Designing a minibinder against a Sphingomonas nuclease

The binder covers a patch of the nuclease made of several β-strands and the loops beside them, a surface offering both greasy side chains and backbone groups free to hydrogen-bond. The starting design has 94 residues and meets this patch mainly with its third strand and second helix.

Target sequence: MRSKATIAAALGLTLTLSAAKSDPFAGRVAGPPVQCVDTSTTMSGPVIADKDVIVINAGRRIWRAQVRGQCAGIQPFNTLLIDRWGSQVCRNDRFRVLQQGMSIPGAWCFFDGFVPYDRVKK

Starting binder: GPRNYEDLARANPDGSVTLDVPPDIVTEEDAAAAVEAFRRVRREKLKRLSPARRAEFLAQEDEYMRQLKRTILEAARDARGRTFILIPGIALSD

This is the structural model for those sequences.
Amino acid sequence: MRSKATIAAALGLTLTLSAAKSDPFAGRVAGPPVQCVDTSTTMSGPVIADKDVIVINAGRRIWRAQVRGQCAGIQPFNTLLIDRWGSQVCRNDRFRVLQQGMSIPGAWCFFDGFVPYDRVKK
Amino acid sequence: GPRNYEDLARANPDGSVTLDVPPDIVTEEDAAAAVEAFRRVRREKLKRLSPARRAEFLAQEDEYMRQLKRTILEAARDARGRTFILIPGIALSD
Repeated sequence: MRSKATIAAALGLTLTLSAAKSDPFAGRVAGPPVQCVDTSTTMSGPVIADKDVIVINAGRRIWRAQVRGQCAGIQPFNTLLIDRWGSQVCRNDRFRVLQQGMSIPGAWCFFDGFVPYDRVKK
Repeated sequence: GPRNYEDLARANPDGSVTLDVPPDIVTEEDAAAAVEAFRRVRREKLKRLSPARRAEFLAQEDEYMRQLKRTILEAARDARGRTFILIPGIALSD
């Protein structure tokens, strides 16, 4: 009697990893830093774009926040809690990071200016 | 006129949601209203995730909203100005 081999299920299930985050500054050139950004006119408030990268999207311009010293927890999916005055976020304004699932925010960190990144197109 | 609590939360193009907490939001009722506006905007973003990822976020949603409300109230008490709360984006779904 003929033995019948079992049809093996497709073993080659390819795990498609999500691509690494794209460079948020691709196609842009950094300009001189400024002390304050008026967030009332931007497309977004400050967001964590990548590990240790905080940006404010203003469309043709993207601002990168500079952070004084080391600041733990600047990673995607964490929450920024930012103290600001009026509609601006400025150098020396303080912020802290709340990890998802944690009940207490981390230590105070401080902005140290904002670098504009503009599209290079002529 | 009365404040539109839906204006406290802004969905960003990169998938994150920003919650802008004005300095006059100091009562528990005001914090709860801000969190509810944020919950509504966040739920629209969650629709863009796979069903499994969406279910993970929804399973933790109530606890996360309570944590956020407490955080708003604590930050408002500590800050001498506005608190600007950024909620992580959903754009990193697998």

All structures and outcomes are computed rather than measured, with a model's score for the interface standing in for binding. Each candidate is made from the running best and compared with it. Mutations are always in the binder, and residues of the nuclease are marked as the target's.

1. Problem: I85, in the binder's third strand, rests against target L81. What does I85T do? Solution: Predicted affinity is about the same, and the starting design stays. The model cannot place this candidate reliably, so contacts offer no explanation.

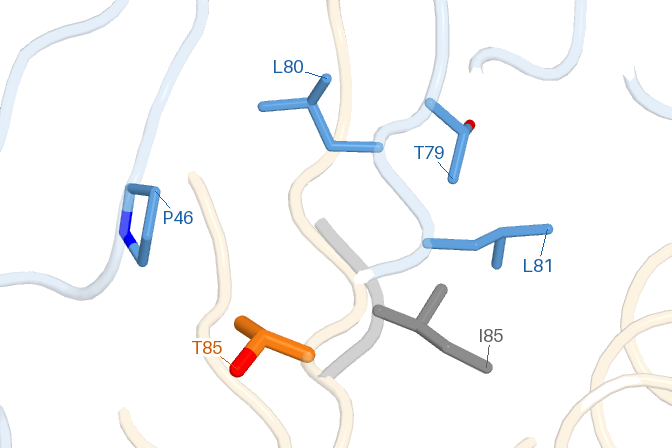
I85T laid onto the earlier pose, with the old side chain gray, the new one orange, and target P46, T79, L80 and L81 blue. Throughout, dashed lines are the polar contacts of just the one model drawn; only those that persist from model to model count as bonds in the text.

2. Problem: D20 forms a salt bridge with target R84, while loop residue A79 has no steady partner. How does D20N/A79V fare? Solution: It is level by the score and is not kept. Asparagine removes the charge, hinting that the bridge is dispensable, but the pose is too uncertain to confirm this.

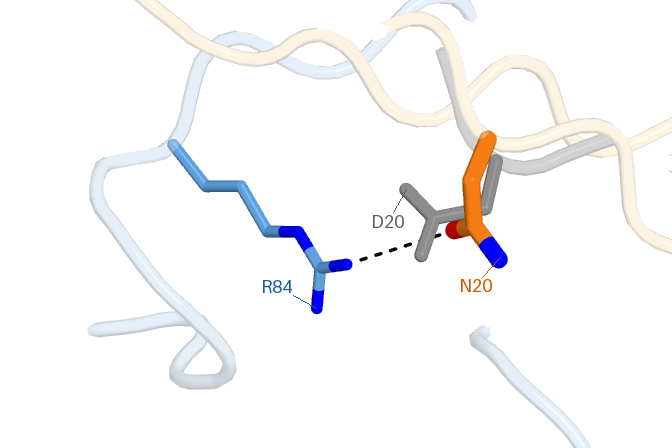
D20N beside target R84.

3. Problem: Q67, in the second helix, touches target L98 and hydrogen-bonds to the backbone of target M102. What comes of Q67L? Solution: Predicted affinity is far higher, making this the running best. Leucine settles against target I104 and P105, while binder F38 reaches target T79, and binder R42 and F57 gain hydrogen bonds with target Q100. This hydrophobic stretch of loop probably suits leucine better than an amide, which is costly to pull from water.

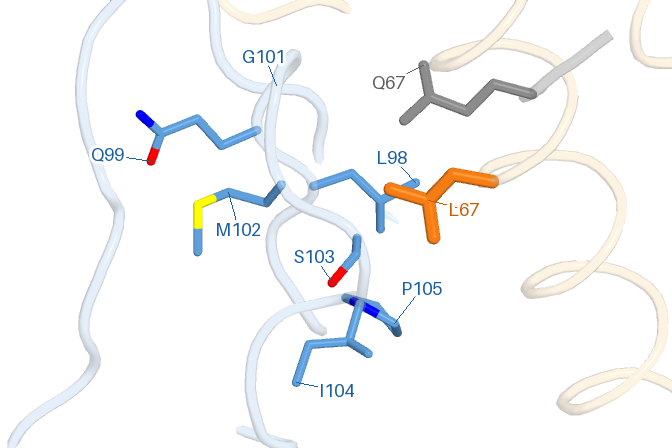
Q67L with target L98, M102, I104 and P105.

4. Problem: One helical turn along, T71 touches target L81, L98 and P105. Does T71V change anything? Solution: The score hardly moves, so threonine stays. Valine, similar in shape, still meets target L81 and P105, suggesting that the hydroxyl contributes little.

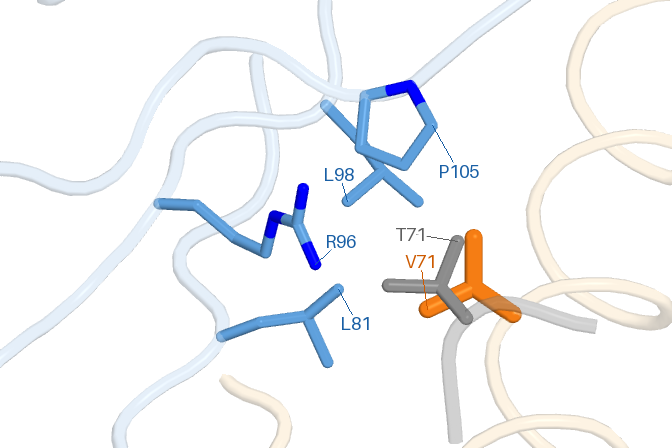
T71V among target L81, R96, L98 and P105.

5. Problem: R42, in the first helix, hydrogen-bonds to target Q100. Y64, in the second, bonds to target T79 and the L98 backbone and lies along L98 to Q100, while T71 meets target L81, L98 and P105. What follows from R42K/Y64E/T71S? Solution: The candidate is inferior by the score. None of the new side chains holds a steady contact, and binder F38 leaves target T79. Trading a ring for a charge beside target L98 may hurt, but the three effects cannot be separated.

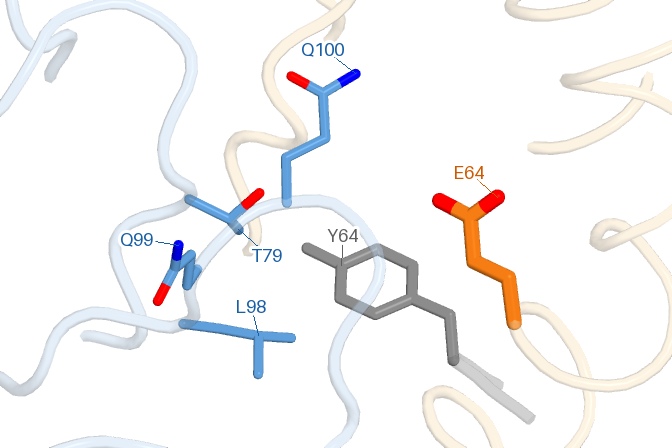
Y64E with target T79, L98, Q99 and Q100.

6. Problem: Y64 sits between target T79 and Q100, strand residue I87 covers target G45 to V47 and pairs with L80, and loop residue A91 grazes target P76 and F77. Where does Y64H/I87T/A91P land? Solution: It is far superior by the score and becomes the running best. H64 keeps the bond to target T79 and contact with L98 and Q100. T87 adds a hydrogen bond to the target P46 backbone, and P91 nestles against target P76 and F77. Any of these could contribute, and the gain comes despite losing binder D20's salt bridge.

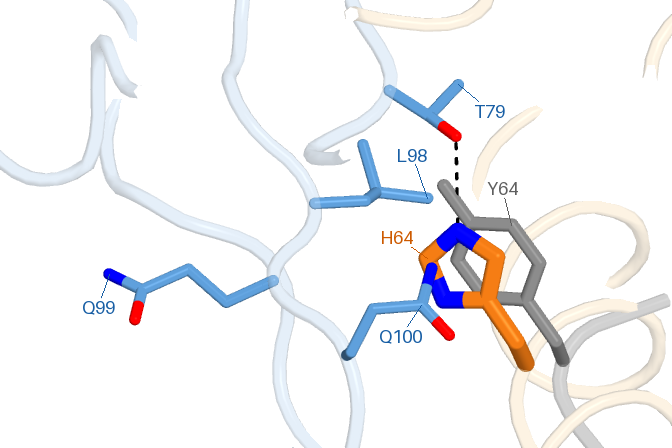
Y64H with target T79, L98, Q99 and Q100.

7. Problem: I85 now pairs backbones with target I82 and touches both it and R84. What is the effect of I85E? Solution: Predicted affinity is far lower. Glutamate keeps the pairing, forms a salt bridge with target R84 and bonds to the target G45 backbone, but binder T87 loses its bond to target P46. In this pose, the new polar contacts may come at a neighbour's expense.

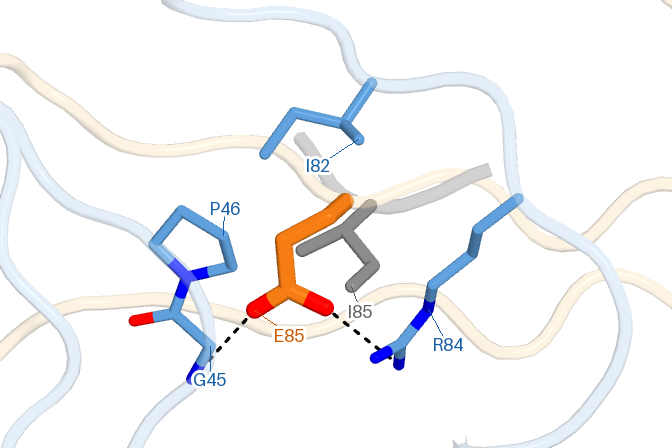
I85E with target G45, P46, I82 and R84.

8. Problem: R42 hydrogen-bonds to target Q100. How does R42F compare? Solution: It is inferior by the score. Phenylalanine only brushes target Q100, and the likely cost is the hydrogen bond that its ring cannot supply.

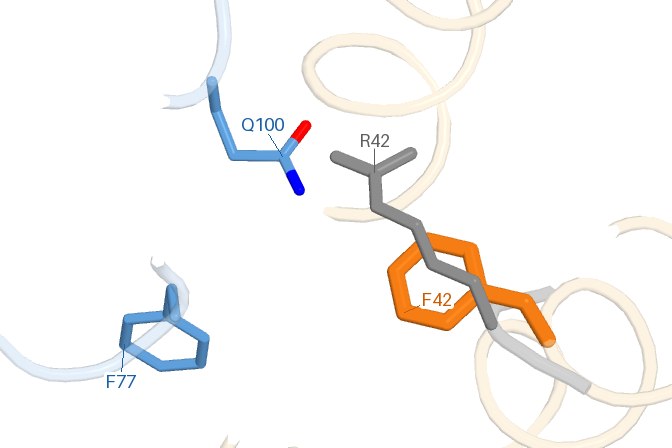
R42F near target F77 and Q100.

9. Problem: In the second helix, L68 leans on target L98, and D78 just reaches target R94. What does L68M/D78A bring? Solution: Predicted affinity drops sharply. Methionine merely skims target T79 and L98, A78 holds no contact, and binder D14 and F38 lose theirs. Looser packing is a plausible cause, though removing the charge may also matter.

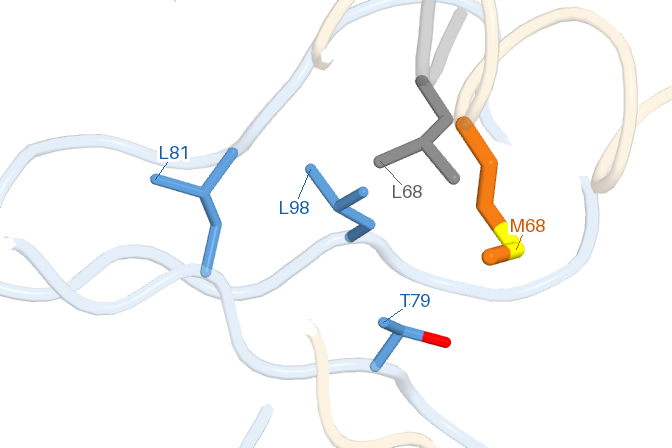
L68M with target T79, L81 and L98.

10. Problem: I85 lies against target I82 and R84, while S93 and D94, at the binder's tail, have no lasting contacts. What happens with I85W/S93H/D94L? Solution: Predicted affinity is lower. W85 retains only its packing with target I82, H93 grazes target A49, and L94 stays free. The bulky ring may disturb the strand pairing, although the tail mutations could share the blame.

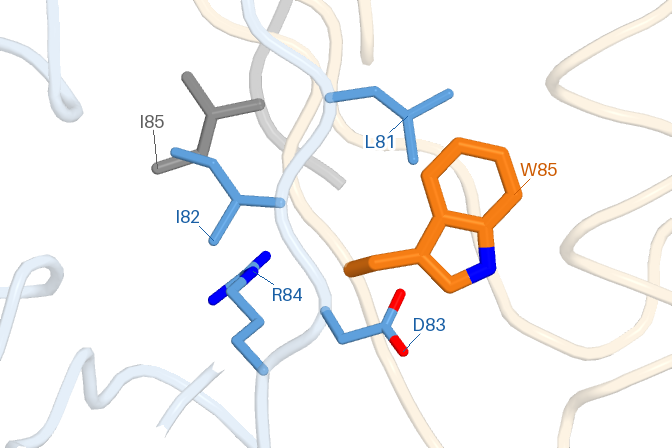
I85W, with the old binder laid onto the new pose, beside target L81, I82, D83 and R84.

11. Problem: Loop residue L49 touches target F77, helix residue F57 touches target F77 and Q100, and L68 meets target L98. How does L49R/F57L/L68N do? Solution: By the score it is far inferior. The binder shifts, R49 and L57 hold no contacts, and although N68 still meets target L98, binder L67 loses target L98 and I104. Stripping several hydrophobic supports at once probably unseats the helix.

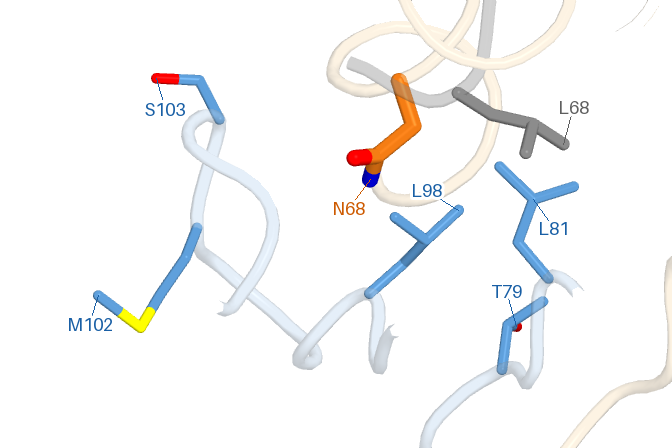
L68N with target T79, L81, L98, M102 and S103.

12. Problem: A37, in the first helix, has no steady target contact, and I85 still lies against target I82 and R84. What does A37V/I85E yield? Solution: Predicted affinity is higher, and both mutations enter the running best. E85 keeps those contacts and adds a salt bridge to target R84, binder R82 and F84 gain contacts along the same target stretch, and binder E63 reaches target G101. Only A37V separates this from candidate 7, yet valine does not engage the target. It may act through the binder's own packing, but the contacts do not explain the reversal.

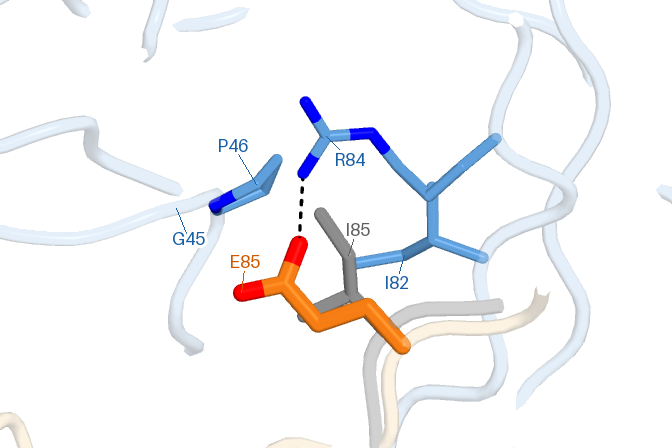
I85E alongside target G45, P46, I82 and R84.

13. Problem: Loop residue D14 rests on target S44. What results from D14H? Solution: The candidate is far inferior by the score. Histidine meets target A49 instead, the pose shifts, and binder F84 and E85 lose their packing with target I82. The larger residue may favor a placement that fits the strand poorly.

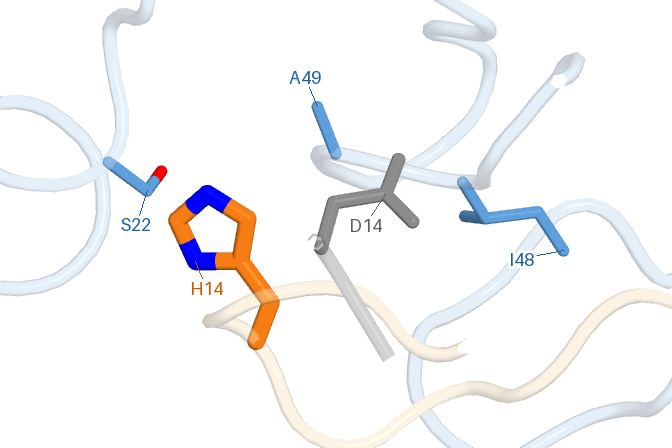
D14H, with the old binder laid onto the new pose, near target S22, I48 and A49.

14. Problem: P91 sits against target P76 and F77. What about P91R? Solution: Predicted affinity is much lower. Arginine turns to target A49 and forms a salt bridge with target D50, while binder F84 and E85 each lose some packing. The charge pair apparently cannot replace proline's compact fit against two rings.

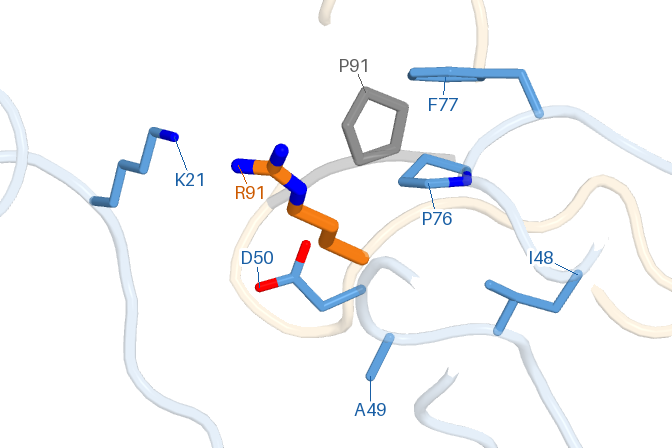
P91R with target A49, D50, P76 and F77.

15. Problem: Strand residue F84 spans target L81, I82 and D83, while D94 is unengaged. How does F84V/D94L turn out? Solution: It proves far inferior by the score. Valine reaches only target L81, L94 finds target F77, and binder R82 loses its bond to the target R84 backbone. Losing the ring's broad coverage is a likely cause, though it is not tested alone.

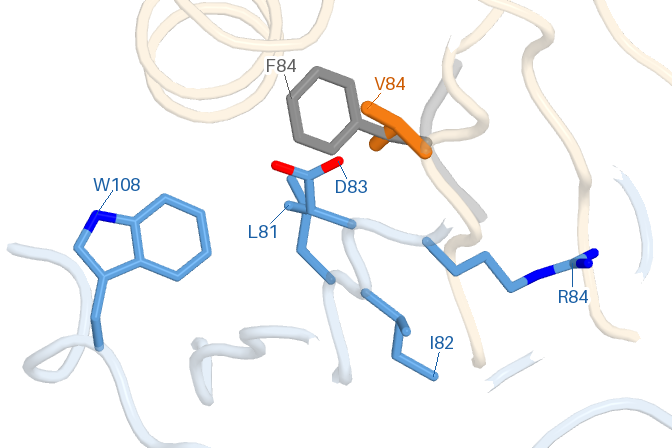
F84V with target L81, I82, D83, R84 and W108.

16. Problem: L46, in the first helix, has no stable target partner, whereas L67 nestles among target L98, S103, I104 and P105. What does L46R/L67K do? Solution: Predicted affinity falls steeply. R46 stays unengaged. K67 still touches target I104 and P105 and bonds to the backbone of target Q99 and M102, but leaves L98. Those bonds may not repay the cost of burying a charge, and an indirect effect of L46R remains possible.

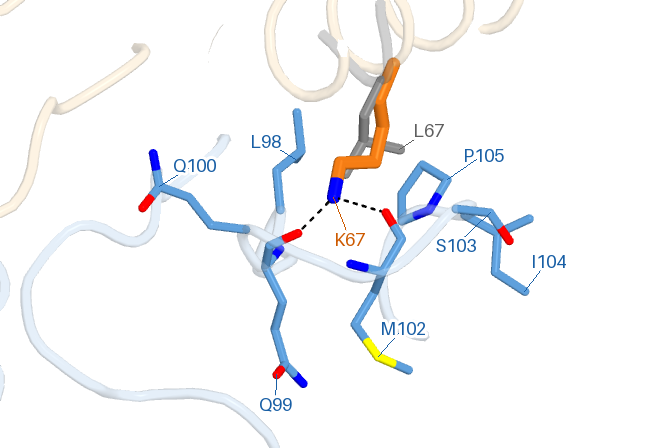
L67K with target L98, Q99, M102, I104 and P105.

17. Problem: H64 bonds to target T79 and touches L98 and Q100, while P91 rests on target P76 and F77. Where does H64Q/P91I stand? Solution: The score puts it far below the running best. The binder moves, Q64 bonds to the target M102 backbone instead, and I91 finds no steady partner. Both original rings may help fix the pose, in unknown shares.

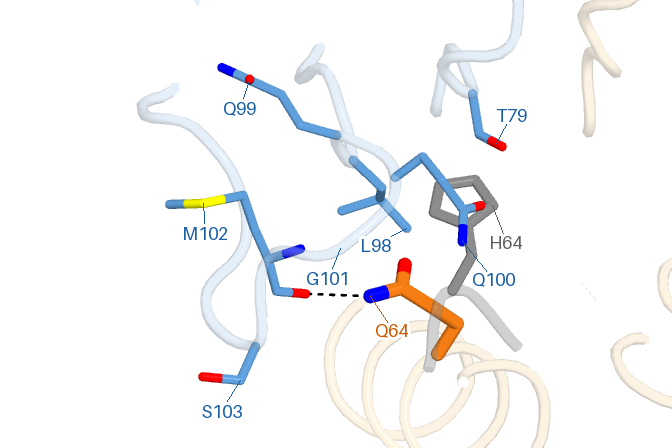
H64Q with target T79, L98, Q100 and M102.

18. Problem: L49 now lacks a steady contact, P91 touches target P76 and F77, and S93 brushes target S22. What comes of L49V/P91L/S93G? Solution: Predicted affinity is far lower. V49 picks up target F77, L91 holds only target P76, and G93 makes no lasting contact. Removing proline and adding glycine plausibly loosens the tail, though no single mutation is isolated.

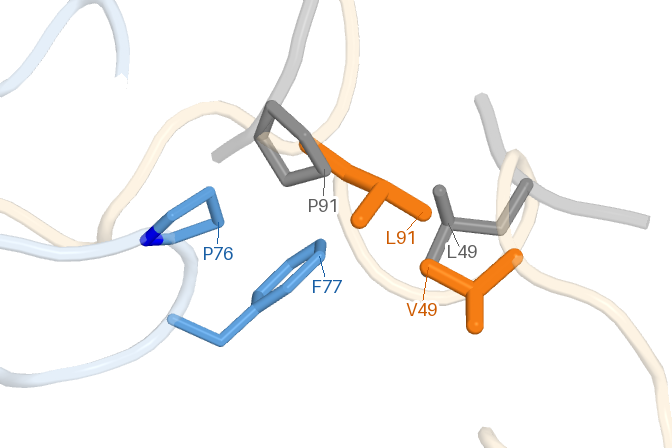
P91L and L49V with target P76 and F77.

The overall best is candidate 12, which carries A37V/Y64H/Q67L/I85E/I87T/A91P. Its predicted affinity is far higher than the starting design's, and its interface is modelled with confidence.

Final binder: GPRNYEDLARANPDGSVTLDVPPDIVTEEDAAAAVEVFRRVRREKLKRLSPARRAEFLAQEDEHMRLLKRTILEAARDARGRTFELTPGIPLSD

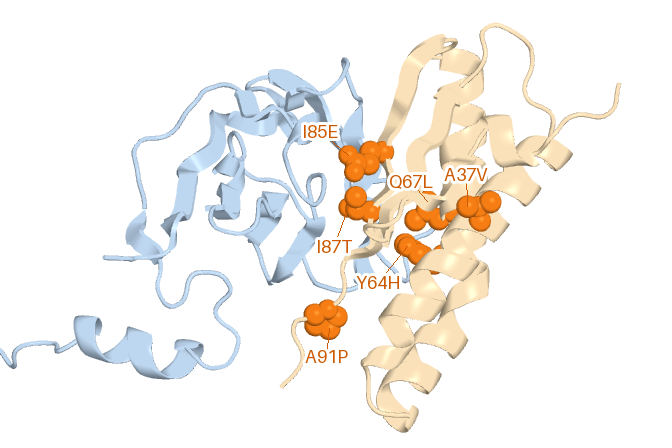
The final complex, with the target pale blue, the binder pale orange and the side chains that differ from the start as orange spheres.

The predictions favor a binder that pairs a strand with the target's backbone from F77 to R84 and lays a helix against target L98 to P105. On that helix, the clearest preference is for a hydrophobic leucine at 67, facing target I104 and P105. Combined mutations also point to leucine at 68, phenylalanine at 57, and a ring at 64 that can hydrogen-bond to target T79. Position 71 accepts threonine or valine. On the first helix, arginine at 42 supplies a hydrogen bond to target Q100.

Along the binder's strand and tail, the favored set is a broad aromatic at 84, a threonine at 87 that bonds to the target P46 backbone, and proline at 91 against target P76 and F77. Glutamate at 85 is favored only alongside V37, and aspartate is preferred to histidine at 14. The predictions argue against charges at 64, 67 or 91, against shrinking the aromatic contacts, and against assuming that a new salt bridge or hydrogen bond will pay for the contacts it displaces.